User: The target is DNA polymerase-3 subunit epsilon from Flavobacteriaceae.

Target sequence: MFPWTKKKSLPEFWMNYANHFRTKKKLHLQTTRFVIFDTETTGLHIKNDRILSIGAIGATSQTMNIGDTLELYVKQDVYNPKTAEIHGILKEGSMTRVEEKQAIVFFLEFIKGAILVAHHAAFDISMINTCLKRLSLPKLKNKVLDTGDLFKKTTICPDKNKHYSLDELSAIFNIKKQDRHTAAGDAYITGILFLKIVSHLIQKRHFFIKDLFFRSNRKGLL

Starting minibinder: DSEAEEEVQRRFREPFLRGRRNLTLRLDPVRDDDDDGYRPVFELIDDRNGRPIAQAYVRLPDR

A model of the two together, with the target as the first chain:
Amino acid sequence: MFPWTKKKSLPEFWMNYANHFRTKKKLHLQTTRFVIFDTETTGLHIKNDRILSIGAIGATSQTMNIGDTLELYVKQDVYNPKTAEIHGILKEGSMTRVEEKQAIVFFLEFIKGAILVAHHAAFDISMINTCLKRLSLPKLKNKVLDTGDLFKKTTICPDKNKHYSLDELSAIFNIKKQDRHTAAGDAYITGILFLKIVSHLIQKRHFFIKDLFFRSNRKGLL
Amino acid sequence: DSEAEEEVQRRFREPFLRGRRNLTLRLDPVRDDDDDGYRPVFELIDDRNGRPIAQAYVRLPDR
Repeated sequence: MFPWTKKKSLPEFWMNYANHFRTKKKLHLQTTRFVIFDTETTGLHIKNDRILSIGAIGATSQTMNIGDTLELYVKQDVYNPKTAEIHGILKEGSMTRVEEKQAIVFFLEFIKGAILVAHHAAFDISMINTCLKRLSLPKLKNKVLDTGDLFKKTTICPDKNKHYSLDELSAIFNIKKQDRHTAAGDAYITGILFLKIVSHLIQKRHFFIKDLFFRSNRKGLL
Repeated sequence: DSEAEEEVQRRFREPFLRGRRNLTLRLDPVRDDDDDGYRPVFELIDDRNGRPIAQAYVRLPDR
């Protein structure tokens, strides 16, 4: 494919999304919008599996707002018994499914320039980026936090080298697990987890939003 | 108390999963009782009028 024959024209929905990143913003913990999300998929293979649903909720460092939510179900040919009843921005009390492209459009419009939060975030981000690639679009531009990594920054974490499941952290933080394995249910659990972890972290003197992104360097532990 | 916290969580979770209400769950990270340790508070706020409709103390895990 010759690069010079390709029109450098990205769709309007992508340009609207990308515009949130044109101006560098100084991030402040008290005012930054986070979007906590989870995907349910047909399986764990990034290339071969597909997103079945996306659940998301907008947050600050201290709040989650039910009115700032997204719940999407993606059309597919394969039956999936994990599909939950739809209660999202589209309609209460009815199941609504959308094509994969439309799901991406809604997701980008919802997340805007927010910091994304997920448990095992690399997987969910890779699934979204693979969808974007199928649409001939660039990767997500948002900063990303992983609640497992955030947990390791707390003094509560007993083993910084262990990979903690959402179930394990739910038990540690006393989070009741109704509707596990739905994107909306897991987004809720991850949201409560995020609030509790951040609550613990901001008790430290001089804790700033950049400290959420500071990588734990295992070699730096002397 | 953990039962009160569970009830606040449930009162947020059910409408969230059903998409029914304008609610905000807020976790206040600071309390005044230094010697009893940190005592954050969950508040469930009705966005239509800004009033809290439930609240509960939250116990974070021990260090």

Model: The structures here are computed, and every effect on binding is a prediction drawn from them, not a measurement.

User: Do E5S and R20Y loosen the binder's hold on the target?

Model: Yes, the predicted hold is much weaker. In the starting binder, E5 on the first helix forms a salt bridge with target K196, while loop residue R20 has no stable contact. The variant cannot be placed reliably. Losing the charge pair may contribute, but either swap could be responsible.

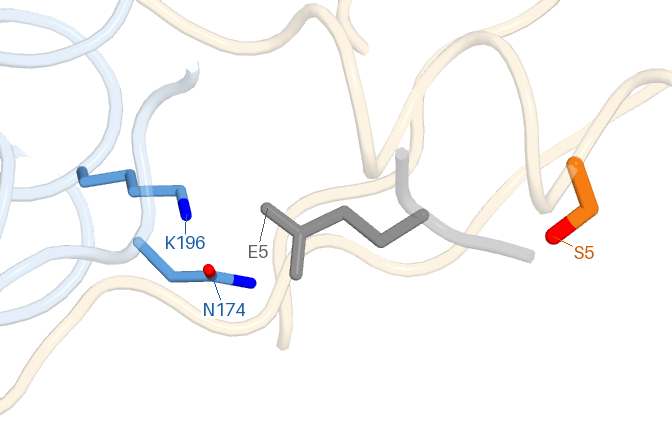
E5S overlaid on the earlier pose near target N174 and K196, with the old side chain gray, the new one orange and target residues blue. The close-ups each come from a single predicted structure, whose polar contacts are dashed; a bond that most other predictions lack is treated as absent in the text.

User: Is the variant with E6R and D62R worse at binding than the starting sequence?

Model: No, it is predicted to be better. Binder position 6 trades its salt bridge and packing with target K176 for a hydrogen bond to N174. Loop position 62 gives up a faint touch on target I156. Binder R21 also gains contacts with target G67 and T69, though some contacts elsewhere disappear. Neither swap can be credited alone, and both enter the parent sequence.

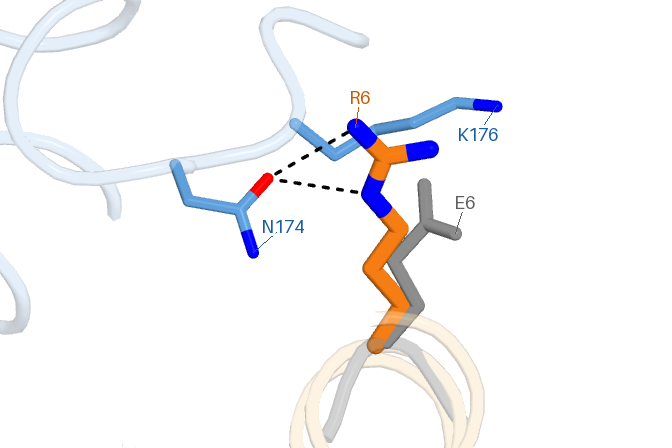
E6R beside target N174 and K176.

User: Are R6H and F12W together enhancing, neutral or detrimental for affinity?

Model: Strongly detrimental in the prediction. In the parent sequence, R6 hydrogen-bonds to target N174, and F12 nestles against target I57, M64, I66 and Y188. The variant has no dependable docking. Tryptophan may be too bulky for that hydrophobic patch, or histidine too short to replace arginine.

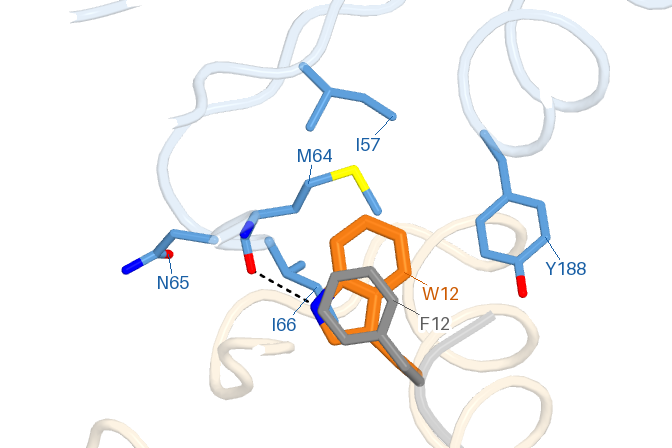
F12W among target I57, M64, I66 and Y188.

User: Do E5Q and R20H improve binding?

Model: No, predicted binding is far worse. Glutamine keeps the size of binder E5 but lacks the charge that pairs with target K196, and binder R20 only grazes target I66 in the parent sequence. The placement again becomes uncertain. This fits a need for the salt bridge, although both E5 replacements come with an R20 swap.

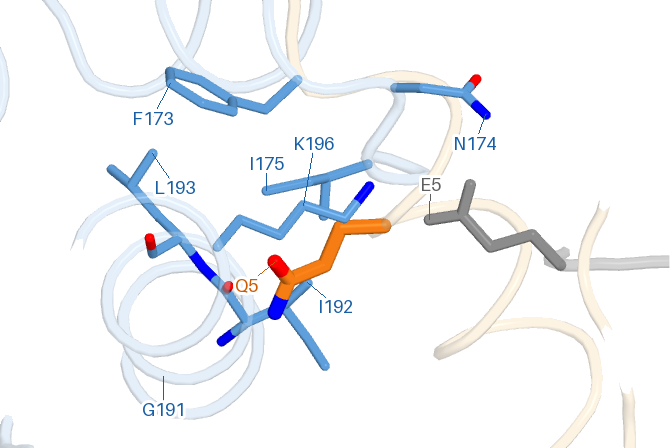
E5Q overlaid on the earlier pose near target N174, I192 and K196.

User: What happens to affinity with R20P and Y38L?

Model: Predicted affinity falls. Binder Y38, in a loop, hydrogen-bonds to target S199 and rests against Q203; leucine, without the ring or hydroxyl, keeps neither contact. P20 brushes target I66 as arginine does, but nearby binder R21 and L23 lose their packing on target G67 and I66. Proline may be distorting that loop.

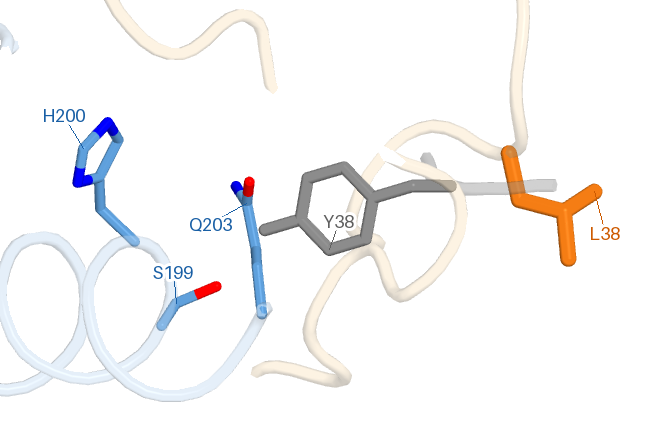
Y38L near target S199, H200 and Q203.

User: Do R20H and L27A make a stronger binder than the parent sequence, or a weaker one?

Model: A much weaker one, by prediction. Binder L27, on the first strand, makes a backbone hydrogen bond with target Q62 and lays its side chain against L195, K196 and S199. No reliable complex emerges for the variant. Alanine would leave that surface largely uncovered, though the swap at binder R20, beside target I66, may also matter.

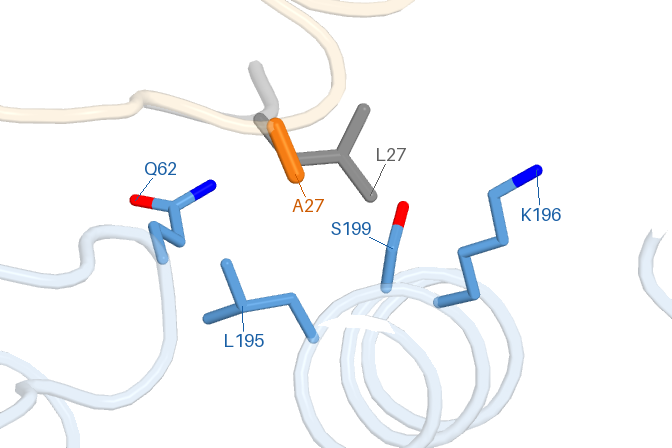
L27A with target Q62, L195, K196 and S199.

User: Do G37A and D47N reduce the binder's grip?

Model: No, the modelled grip becomes much firmer. Binder D47 only skims target N65, whereas N47 hydrogen-bonds to it, perhaps because an amide can both donate and accept. Position 37 makes no lasting contact either way, but alanine may stiffen its loop. Binder Q9 also gains a bond to target Y188, and L17 settles against target D179 and A184. The parent sequence takes both swaps, with their separate shares unknown.

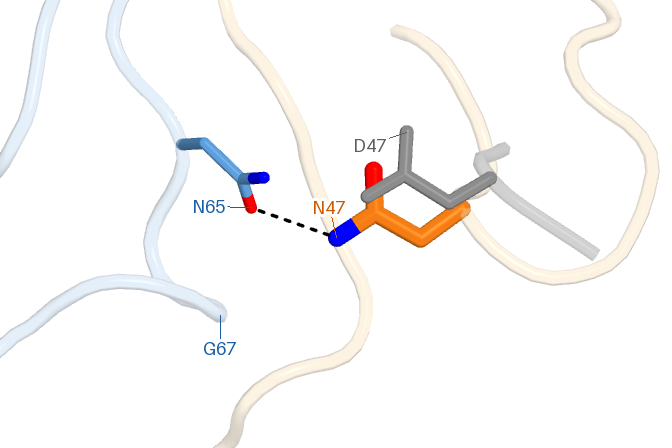
D47N beside target N65 and G67.

User: Is the variant with R21S and Y38S worse than the parent sequence?

Model: Yes, it is predicted to be worse. Binder R21 lies against target G67 and hydrogen-bonds to its backbone, while serine merely grazes I66. Binder S38 loses tyrosine's contact with target Q203. Both serines seem too short to reach the old partners, and a new backbone bond from binder D32 to target Q203 apparently does not compensate.

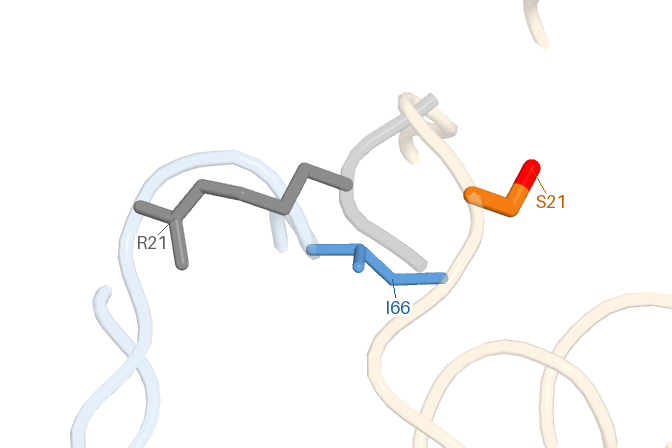
R21S near target I66, with the old binder overlaid on the new pose.

User: How would you classify R13W with R20V: enhancing, neutral or detrimental?

Model: Heavily detrimental to predicted affinity. Binder R13, on the helix, hydrogen-bonds to target Q178 and leans on Y188. Tryptophan lies against Q178, Y188 and I192 but drops the hydrogen bond. Binder V20 still just brushes target I66, while Q9 loses its bond to target Y188 and L17 leaves A184. Extra nonpolar surface may be a poor substitute for arginine's polar tip.

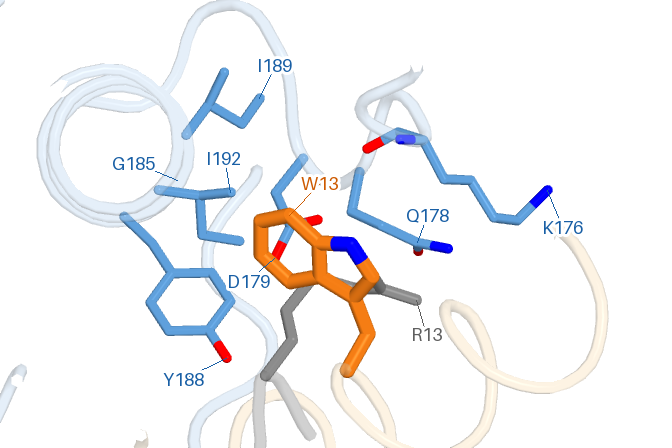
W13 from the R13W swap among target Q178, Y188 and I192.

User: Does R13W improve binding when paired with P61A?

Model: No, computed binding is worse. Here binder W13 touches target I66, Q178, A184 and Y188 and hydrogen-bonds to D179, but binder F16 loses its packing against target I57 and Y188. The large ring may be crowding its neighbor. Binder A61 keeps proline's contacts with target I156, I172 and F173, which suggests, without proving, that position 13 is the problem.

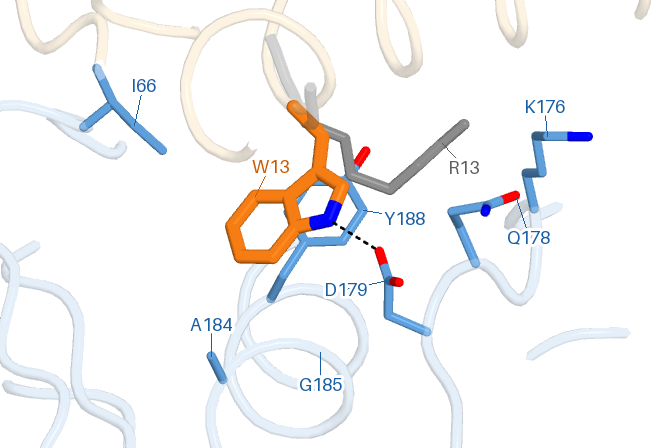
R13W with target I66, Q178, D179, A184 and Y188.

User: What do R13A and R20I do to affinity?

Model: Predicted affinity falls sharply. Binder A13 touches target Q178 and Y188, but its side chain cannot hydrogen-bond, and I20 remains at the fringe of target I66. Both large and small replacements for R13 lose the Q178 bond, so arginine's reach and polarity probably matter, although each variant carries another swap.

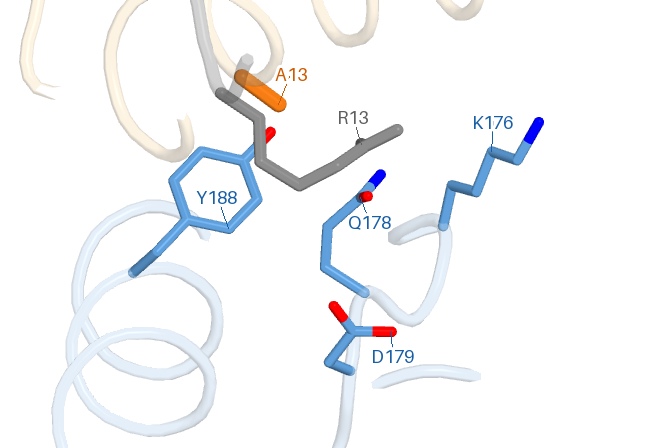
R13A near target Q178, D179 and Y188.

User: With Y38W and R62E, is the binder stronger or weaker?

Model: Much weaker, according to the prediction. Binder W38 rests on target Q203 as tyrosine does, and position 62 has no persistent contact with either charge. Binder Q9 loses its bond to target Y188, but the contacts do not readily explain so large a drop.

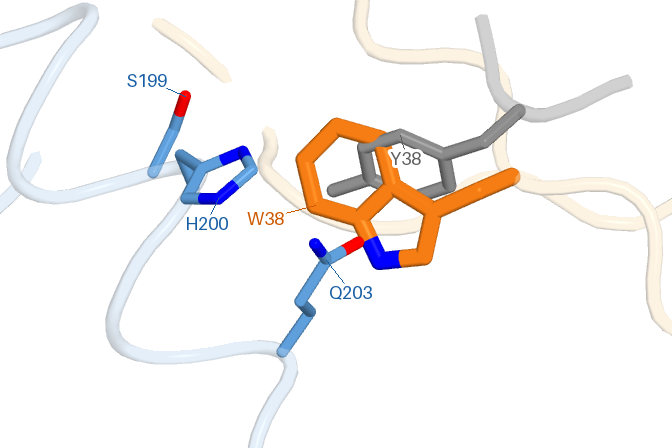
Y38W beside target S199, H200 and Q203.

User: Do L23R and L44I weaken the hold on the target?

Model: Yes, the expected hold is greatly reduced. Binder L23 pairs its strand backbone with target I66 and packs against that residue, while L44, on the second strand, has no regular target contact. The variant finds no convincing placement. A charge beside hydrophobic I66 is the likelier cause, though I44 could disturb the binder's fold.

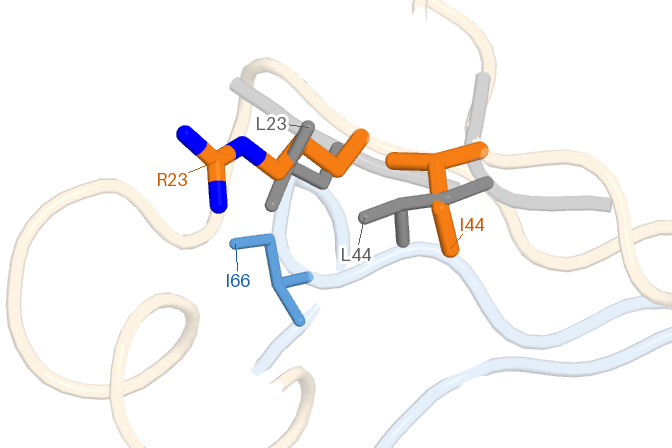
L23R and L44I overlaid on the earlier pose, with target I66.

User: Is the variant with R10E and L60V a worse binder than the parent sequence?

Model: No, it is predicted to be better. Binder position 10, on the helix, goes from no stable contact to a light touch on target Q178, and V60 gives up leucine's packing on target K196 and H200. Meanwhile, binder Y38 gains hydrogen bonds to target S199 and the H200 backbone, and R6 bonds to target N174. The smaller valine may let Y38 settle in. Binder Q9's bond to target Y188 is lost here too, so that loss alone seems tolerable. Both swaps join the parent sequence.

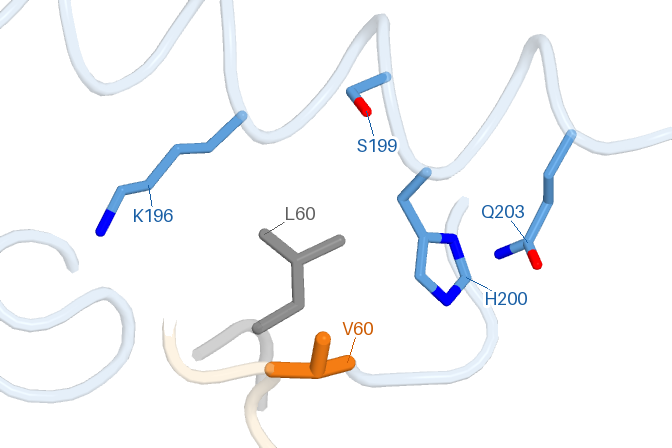
L60V near target K196, S199, H200 and Q203.

User: Is the effect of S2R and D36Y enhancing, neutral or detrimental?

Model: Strongly detrimental, as modelled. Near the helix's start, binder R2 packs against target N174, which serine only grazes. Loop position 36 has no sustained contact before or after. The contacts do not explain the decline, and the parent sequence stays unchanged.

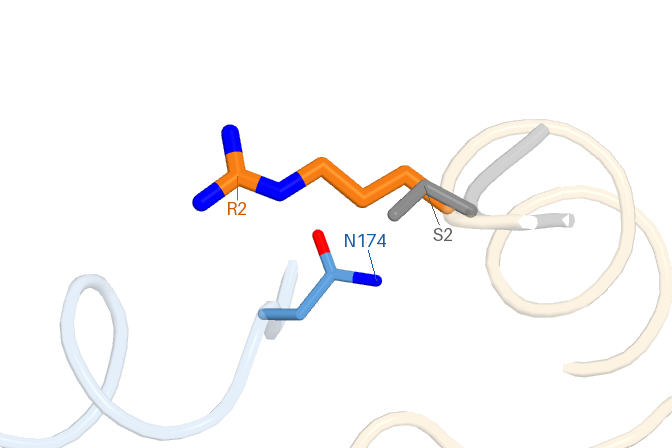
S2R beside target N174.

User: Which design is best overall, and what does this target want from a binder?

Model: The best carries E6R, R10E, G37A, D47N, L60V and D62R. It is predicted to bind far better than the start, with a confidently modelled interface.

Final sequence: DSEAEREVQERFREPFLRGRRNLTLRLDPVRDDDDDAYRPVFELIDNRNGRPIAQAYVRVPRR

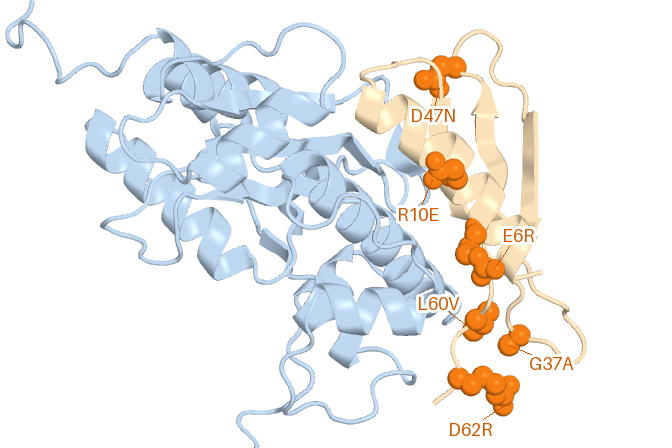
The final complex, with the target pale blue, the binder pale orange and side chains that differ from the start as orange spheres.

The predictions favor a hydrophobic center, with binder F12 and F16 covering the patch around target I57, I66 and Y188. Alongside it, binder L23, L25 and L27 pair their backbones with target I66, M64 and Q62. Binder L27 and F42 cover the target helix around K196, and P61 meets target I156, I172 and F173.

Around that center, they favor specific polar partners: glutamate at binder position 5 for target K196, arginine at 6 for N174, arginine at 13 for Q178 and D179, arginine at 21 for the G67 backbone, tyrosine at 38 for S199 and H200, and asparagine at 47 for N65.

They disfavor extra bulk at binder position 12, a charge at 23, a small side chain at 27, and the tested replacements of E5, R13, R21 and Y38. Binder R20 is also worth keeping despite its minimal contact, since every variant that changes it fares worse. Because all swaps come in pairs, each preference for a single position remains an inference.